# Editing an antibody Fv against a Spirulina subsalsa response regulator

The starting design is an antibody Fv modelled against a response regulator from Spirulina subsalsa, possibly a single domain of it. Its heavy chain meets a helix end and the following loop, while its light chain lies along that helix. Structures and changes in binding are all computed, not measured.

Target: MSQVLIIDQSPSFRQKLASLLQSCNCSVVEAEDGLEAQVKFAEHLPDLVITDTIVPSLNGYQFCTWLRNHPHWNQVPVVFCSNRNTEFDRMWGLKKGANAYVVKSAMSQELPPILAILLRSGMQVKQVA

Starting design: VH: EVQLQQSGAELVRPGASVKLSCKASGYTLTSHAMHWVKQTPVHGLEWIGAINPSSGRIVYNQKFKGKATLTADISSTTAYMELRSLTSEDSAVYFCISNSPSGRKDYWGQGTTLTVSS VL: DIVMTQSPSSLAVSAGEKVTLSCKSSQSHPPDNYDQIAVAWYQQKPGLSPTLLIYWNSKRASGVPDRFTGSGSGTDFTLTITSVQAEDLAVYYCKQYGPPHTFGGGTKLEIK

The predicted pose of the binder on its target:
């Protein structure tokens, strides 16, 4: 059972996403802001991160950058899951080293196959922003 | 109910190795990281490292690299810590720890006393 | 590594008194990022394993009485016990979230 850290300030969205991830046989660690996410990442060593782009304290882009610059965790898969769907938002997310960008309205369809790929052994991020 | 049952006290000679166990029950082992800490009267609590049993991902405190090796066996729901090249400085109580995903509770094993006779 | 310094090393108080335990970190931020130091507090009663009291500076762990209050930011963190009970006889440890996770040296609380 893989462990996924989800980062989103909305309790109702975290509950919806957690239910989807549990149906994909994942255990879920939740954080509502970027500082909490860093602490919980260090404590739980999750296999994958799903983050909104906009969260308090440390936004999702800054969190992704933090992982990519980390000496131990620079290869952990990161997926953005956000209401923002501009070409700039997607391009910026990938530039920061994320593995995928999913719009929240499409997550039920798009997220399960992405998780299957990224949680297979050895999926790695090649760059750090 | 979550429980961590650690192996019994060990008396070992300097230079030997020992493998301590931590059997988890009441939750799925792969859903939590397993931490290990050392306790002595002189240094108090010292974090040794942690393992994610699902991926096998490990992080060590630099102080314990080369001393400790963390493993987990999902089928037996047991985490292990091997300590190598034992000296009297390794005499301590060792705990395994599983944190709930919410962070609102953690679960400590009862501790294993290791005595290295010099 | 971030050093956590606790004070006092020990103290003895009468039941019903208010106590404040101090924990200071050597840094306000970890060296590699934008985050701030966050602290947990643990209680270890004689002969027992430690138990979590406070996580995230100020949030009570499950089942922890209201008399335990954590606070602080930057480099200065405190655990306050507003009315000490006889059962509070323990060593209290603070810990910052790592890696490496680092603990303070502990404060021994005795009841007169």
């Amino acid at each position: 059972m893989s462990q996924v850290l989800i980062i989103d300030q909305s309790p109702s969205f975290r509950q919806k996403l957690a239910s989807l991830l549990q149906s994909c046989n994942c255990s879920v660690v939740e954080a509502e802001d970027g500082l909490e996410a860093q602490v919980k990442f260090a404590e739980h060593l999750p296999d994958l991160v799903i983050t909104d782009t906009i969260v308090p304290s440390l936004n999702g882009y800054q969190f992704c950058t933090w992982l990519r610059n980390h000496p131990h965790w620079n290869q952990v898969p990161v997926v953005f899951c956000s209401n923002r769907n501009t070409e700039f938002d997607r391009m910026w997310g990938l530039k920061k080293g994320a593995n995928a960008y999913v719009v929240k309205s499409a997550m039920s369809q798009e997220l399960p196959p992405i998780l299957a790929i990224l949680l297979r052994s050895g999926m790695q991020v090649k760059q750090v922003a | 109910e979550v429980q961590l049952q650690q192996s019994g006290a060990e008396l070992v000679r300097p230079g030997a190795s020992v493998k301590l166990s931590c059997k988890a029950s009441g939750y799925t082992l792969t859903s939590h990281a397993m931490h290990w800490v050392k306790q002595t009267p002189v240094h108090g609590l010292e974090w040794i490292g942690a393992i994610n049993p699902s991926s096998g991902r490990i992080v060590y405190n630099q102080k314990f690299k080369g001393k400790a090796t963390l493993t987990a066996d999902i089928s037996s729901t047991t985490a292990y810590m091997e300590l190598r090249s034992l000296t009297s400085e390794d005499s301590a109580v060792y705990f395994c720890i599983s944190n709930s995903p919410s962070g609102r509770k953690d679960y400590w094993g009862q501790g294993t006393t290791l005595t290295v006779s010099s | 590594d971030i050093v956590m310094t606790q004070s006092p090393s020990s103290l003895a108080v009468s039941a019903g008194e208010k106590v404040t335990l101090s924990c200071k970190s050597s840094q306000s931020h970890p060296p590699d990022n934008y985050d701030q130091i966050a602290v947990a507090w643990y209680q270890q009663k004689p002969g027992l394993s430690p138990t979590l009291l406070i996580y995230w500076n100020s949030k009570r762990a499950s089942g922890v009485p209201d008399r335990f209050t954590g606070s602080g930011s930057g480099t200065d963190f405190t655990l306050t016990i507003t009315s000490v009970q006889a059962e509070d006889l323990a060593v209290y440890y603070c810990k910052q979230y790592g890696p490496p996770h680092t603990f303070g040296g502990g404060t021994k609380l005795e009841i007169k």

Binder residues carry H: (heavy) or L: (light) and are numbered sequentially along each chain; target residues have no prefix. Initially, H:His35 and H:Asn99 hydrogen-bond to Glu43, CDR-H2 bonds to the Leu45–Asp47 loop, and L:Trp56 rests on Leu35, Glu36 and Val39.

## Step 1. H:asparagine 99 to leucine, L:tyrosine 97 to glutamine, L:proline 99 to leucine

The modelled interaction gets much stronger, and this becomes the running best. In CDR-H3, H:Leu99 trades a hydrogen bond to Glu43 for packing against Glu43 and His44. In CDR-L3, L:Gln97 replaces ring packing with its own bond to Glu43, and L:Leu99 reaches Ala42 as well as Trp73. Added nonpolar contact with a polar partner retained for Glu43 may explain the joint gain.

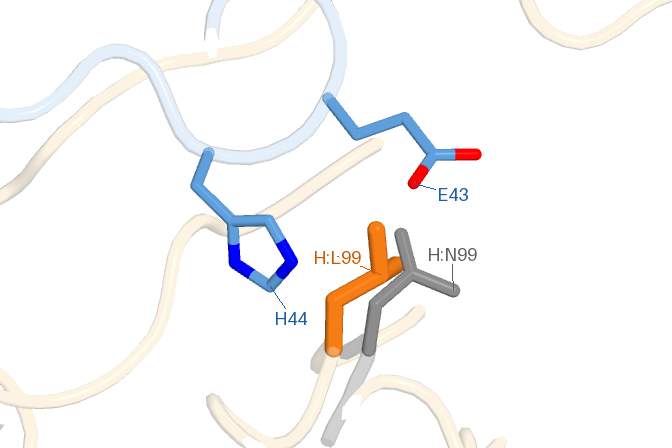
H:asparagine 99 to leucine near Glu43 and His44, with the old side chain gray, the new one orange and target residues blue. Throughout, dashed lines are the polar contacts of just the one model drawn; some don't hold up in repeat predictions, and the text doesn't count them.

## Step 2. H:leucine 99 to aspartate, L:glutamine 36 to tyrosine

This pair is far less likely to bind, by the model, and is dropped. No reliable placement emerges. Aspartate would put negative charge beside Glu43, where leucine packed, so repulsion is plausible. A bulkier CDR-L1 residue next to Leu35 could also contribute.

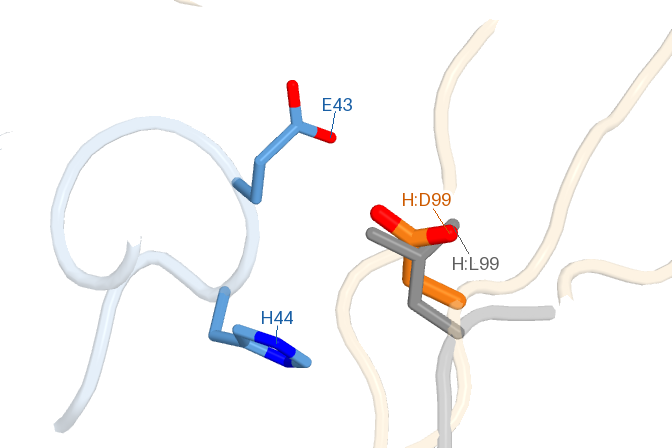
H:leucine 99 to aspartate near Glu43 and His44.

## Step 3. H:serine 31 to threonine, H:asparagine 52 to phenylalanine, H:proline 101 to serine

Predicted binding is much worse, with no dependable pose, and the edits are discarded. Phenylalanine cannot reproduce H:Asn52's hydrogen bonds to Asp47 and the Leu45 backbone, a possible cause. However, H:Ser31, whose backbone bonded to Gln3 and Ser27, and the lightly contacting H:Pro101 change too.

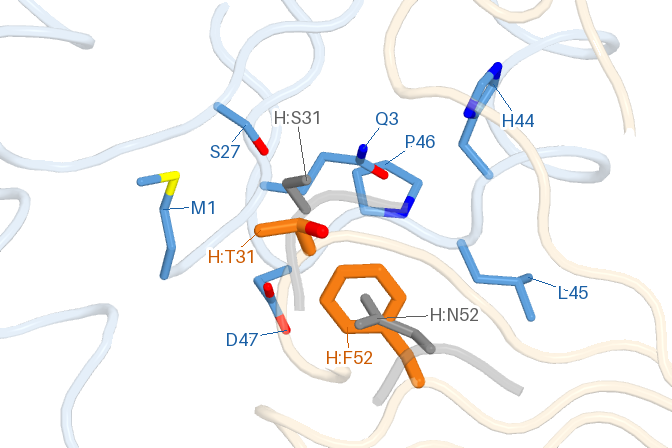
H:asparagine 52 to phenylalanine and H:serine 31 to threonine near Gln3, Ser27, Leu45 and Asp47.

## Step 4. H:serine 55 to phenylalanine, L:tyrosine 34 to proline, L:aspartate 35 to leucine

The predicted effect is neutral, so the running best stays. H:Phe55 exchanges a hydrogen bond to Asp47 for packing on Asp47 and Leu119. L:Leu35 likewise swaps bonding for packing at Gln38, while L:Pro34 loses Leu58. Gains and losses may cancel.

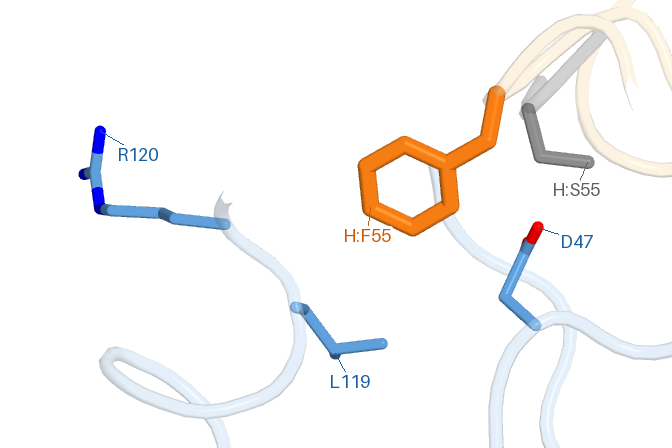
H:serine 55 to phenylalanine near Asp47, Leu119 and Arg120.

## Step 5. H:serine 55 to threonine, L:tyrosine 34 to glycine

Modelled binding hardly changes, and neither edit is kept. H:Thr55 touches Asp47 without the hydrogen bond, and L:Gly34 gives up Leu58, only grazing Gln38 and Trp66. New salt bridges from L:Lys59 to Glu36 and L:Lys95 to Glu43 may compensate.

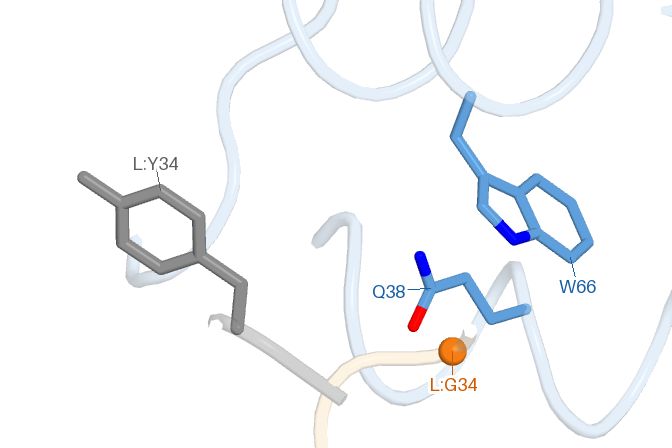
L:tyrosine 34 to glycine near Gln38 and Trp66, with the old binder laid onto the new pose.

## Step 6. H:serine 31 to glycine, H:serine 55 to proline, H:proline 101 to phenylalanine

These edits are expected to hurt greatly and are rejected. The model finds no trustworthy pose. Proline removes the hydroxyl that bonded to Asp47, but earlier variants tolerated losing that bond. Altered loop flexibility from moving prolines and adding glycine is a likelier explanation, as is crowding near His44.

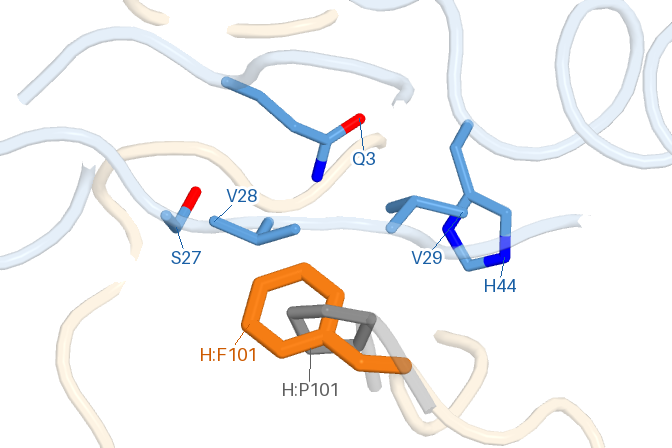
H:proline 101 to phenylalanine near Val28, Val29 and His44.

## Step 7. H:leucine 99 to tyrosine, L:aspartate 35 to glutamate

The pair is predicted to bind better and becomes the running best. H:Tyr99 packs on Glu43 but no longer His44, and L:Glu35 loses the bond to Gln38. Nearby, the backbones of H:Ser100 and H:Pro101 gain bonds to His44 and Lys40, while H:Thr30 and H:Ser31 lose theirs near the target's N-terminus and Ser27. Better seating of CDR-H3 may account for the gain.

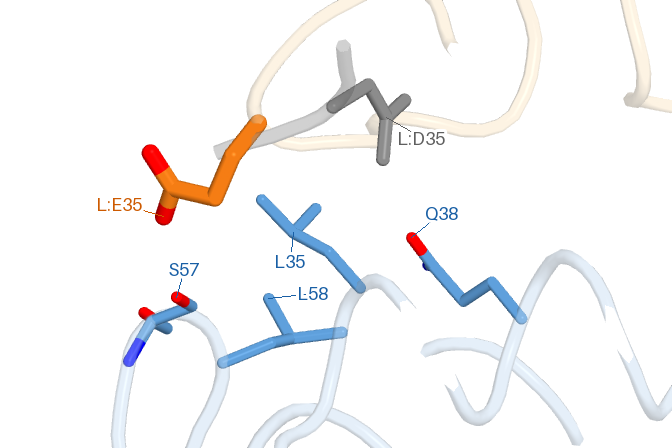
L:aspartate 35 to glutamate near Leu35, Gln38, Ser57 and Leu58.

## Step 8. H:arginine 57 to lysine, H:glycine 103 to threonine, L:alanine 38 to serine

The modelled interaction gets weaker, leaving the running best in place. H:Lys57 keeps arginine's contact with Trp73 but loses Val76 and the Asp47 salt bridge, so charge alone seems a poor substitute. H:Thr103 drifts from Lys40, and H:Pro101's bond to that residue disappears. L:Ser38 brushes Val39 as alanine did.

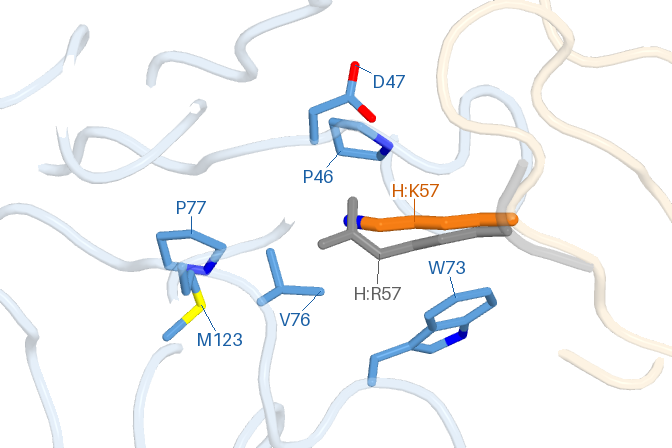
H:arginine 57 to lysine near Asp47, Trp73 and Val76.

## Step 9. H:histidine 35 to tyrosine, H:proline 101 to leucine

The predicted effect is strongly negative, and the pair is dropped. In CDR-H1, H:Tyr35 bonds to the backbone of Ala42 instead of Glu43. H:Leu101 packs on Val39 and Glu43 instead of bonding to Lys40. The Fv shifts and H:Asn52 loses Asp47, suggesting that the longer tyrosine pushes the interface out of register.

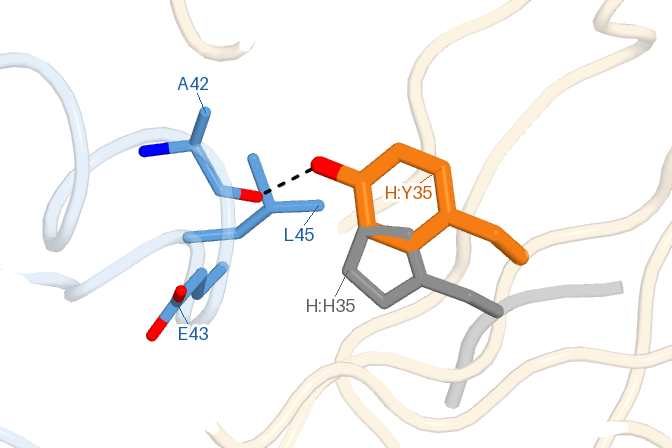
H:histidine 35 to tyrosine near Ala42, Glu43 and Leu45.

## Step 10. H:proline 101 to leucine, L:aspartate 32 to serine, L:tryptophan 56 to isoleucine

By the model, this design is more likely to bind, and all three edits carry forward. In CDR-L2, L:Ile56 adds Leu35 to contacts with Glu36 and Val39, suiting the helix's nonpolar patch. H:Leu101 loses the Lys40 bond and skims the Ser27–Glu30 strand, while H:Arg104 gains a salt bridge to Glu43. L:Ser32, like its predecessor, makes no lasting contact but removes a negative charge from a binder facing an acidic surface. Leucine's acceptance here points to H:Tyr35 as the likelier problem in step 9.

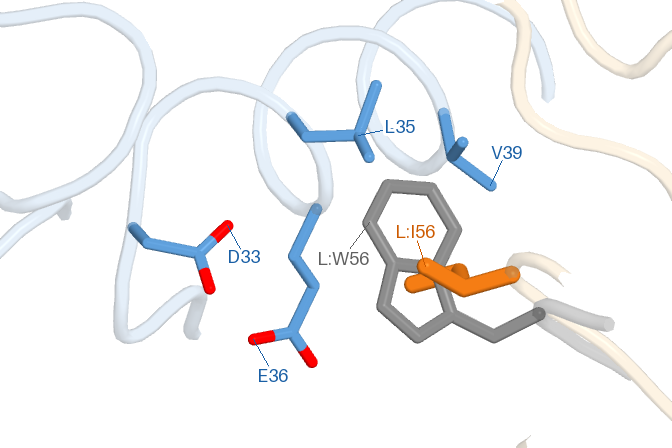
L:tryptophan 56 to isoleucine near Leu35, Glu36 and Val39.

## Step 11. H:histidine 35 to asparagine, H:serine 54 to tyrosine, H:leucine 101 to methionine

This combination is predicted to bind worse and is set aside. H:Asn35 loses Glu43, and H:Tyr54 loses the Asp47 bond. H:Met101 gains contacts along the helix, but the pose moves and H:Asn52 releases Leu45 and Asp47. Both replacements of H:His35 thus accompany displacement, suggesting that histidine helps position the Fv.

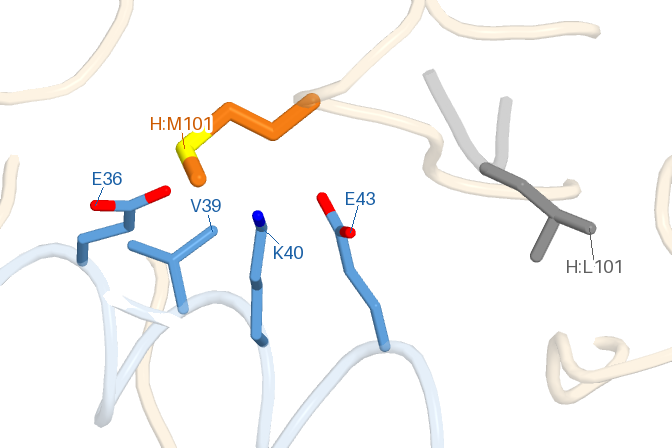
H:leucine 101 to methionine near Glu36, Val39, Lys40 and Glu43, with the old binder laid onto the new pose.

## Step 12. H:threonine 30 to alanine, L:glutamine 36 to isoleucine, L:isoleucine 56 to tryptophan

Predicted binding stays level, and the running best is retained. L:Ile36 turns a glancing contact into packing on Leu35, Ser57 and Leu58, and L:Trp56 adds Lys40. H:Ala30 gives up a faint touch on Met1. Losing two bonds to Asp47 and the H:Arg104 salt bridge may offset the extra packing.

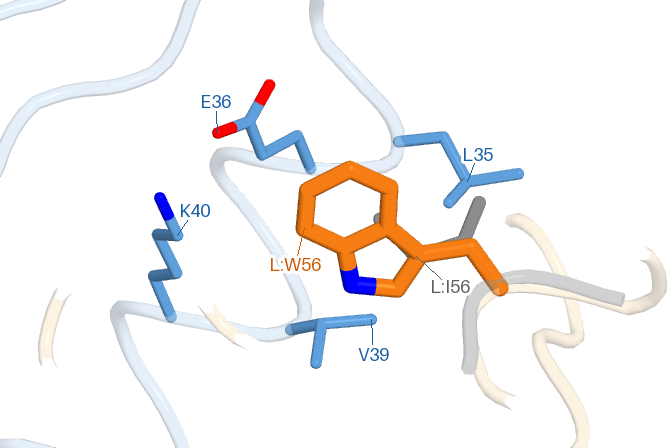
L:isoleucine 56 to tryptophan near Leu35, Glu36, Val39 and Lys40.

## Step 13. H:threonine 30 to methionine, H:valine 59 to glutamine, L:tyrosine 34 to glutamine

These edits are expected neither to help nor to hurt, and are not kept. H:Gln59 loses Leu45 but bonds to Trp73, L:Gln34 trades Gln62 for a bond to Gln38, and H:Met30 finds no stable partner. The pose shifts, and broken interactions with Glu43, Pro46 and Asp47 may balance the new bonds.

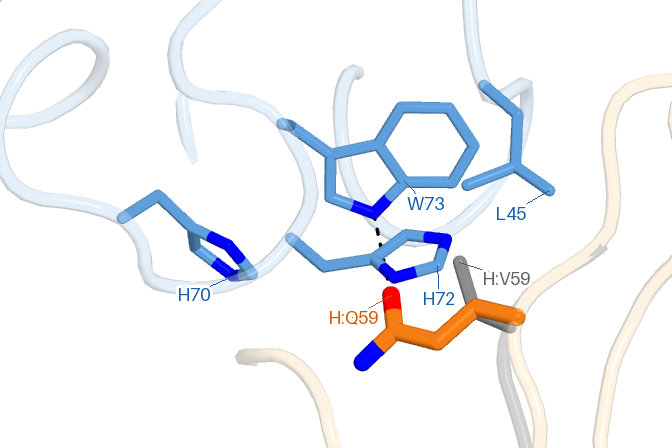
H:valine 59 to glutamine near Leu45, His72 and Trp73.

## Step 14. H:arginine 57 to phenylalanine, L:leucine 99 to glutamine

The modelled interaction is about as strong as before, so the running best stands. H:Phe57 replaces bonds to the Leu45 and Pro46 backbone with packing on Leu45, His72 and Trp73. L:Gln99 preserves leucine's contacts and adds a bond to the Ala42 backbone. Given the lysine variant, a broad, flat group may matter more than charge at H:57.

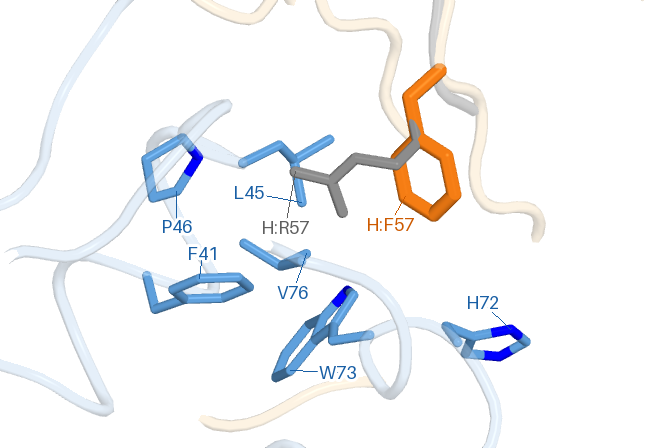
H:arginine 57 to phenylalanine near Leu45, His72 and Trp73.

## What the predictions favor

The best design comes from step 10, combines the edits of steps 1, 7 and 10, and is predicted to bind far better than the start.

Final design: VH: EVQLQQSGAELVRPGASVKLSCKASGYTLTSHAMHWVKQTPVHGLEWIGAINPSSGRIVYNQKFKGKATLTADISSTTAYMELRSLTSEDSAVYFCISYSLSGRKDYWGQGTTLTVSS VL: DIVMTQSPSSLAVSAGEKVTLSCKSSQSHPPSNYEQIAVAWYQQKPGLSPTLLIYINSKRASGVPDRFTGSGSGTDFTLTITSVQAEDLAVYYCKQQGLPHTFGGGTKLEIK

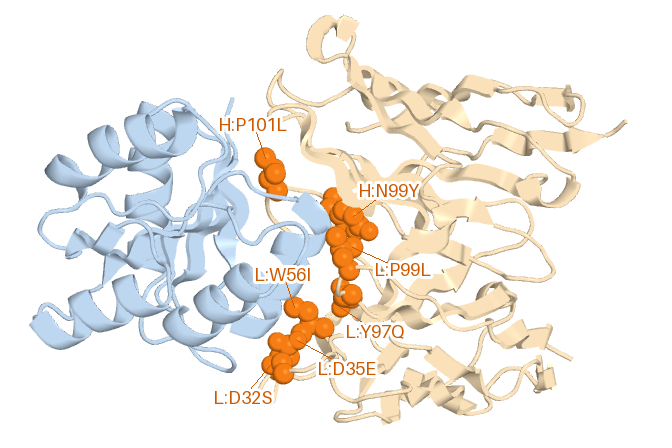
The final complex, with the target pale blue, the binder pale orange and side chains that differ from the start as orange spheres.

Because edits came in groups, individual preferences remain inferences. Around Glu43 and His44, the predictions favor histidine at H:35, a large uncharged side chain at H:99, and H:Arg104 as a counter-charge. The Leu45–Asp47 loop suits hydrogen-bonding partners, notably H:Asn52, with arginine or phenylalanine at H:57. The Leu35–Val39 patch takes isoleucine or tryptophan at L:56, while Ala42 and Trp73 accept leucine or glutamine at L:99. H:30 and L:34 appear permissive.

The predictions argue against acid at H:99, replacing H:His35, a bulky nonpolar ring at H:52, and changing several heavy-chain prolines and glycines at once.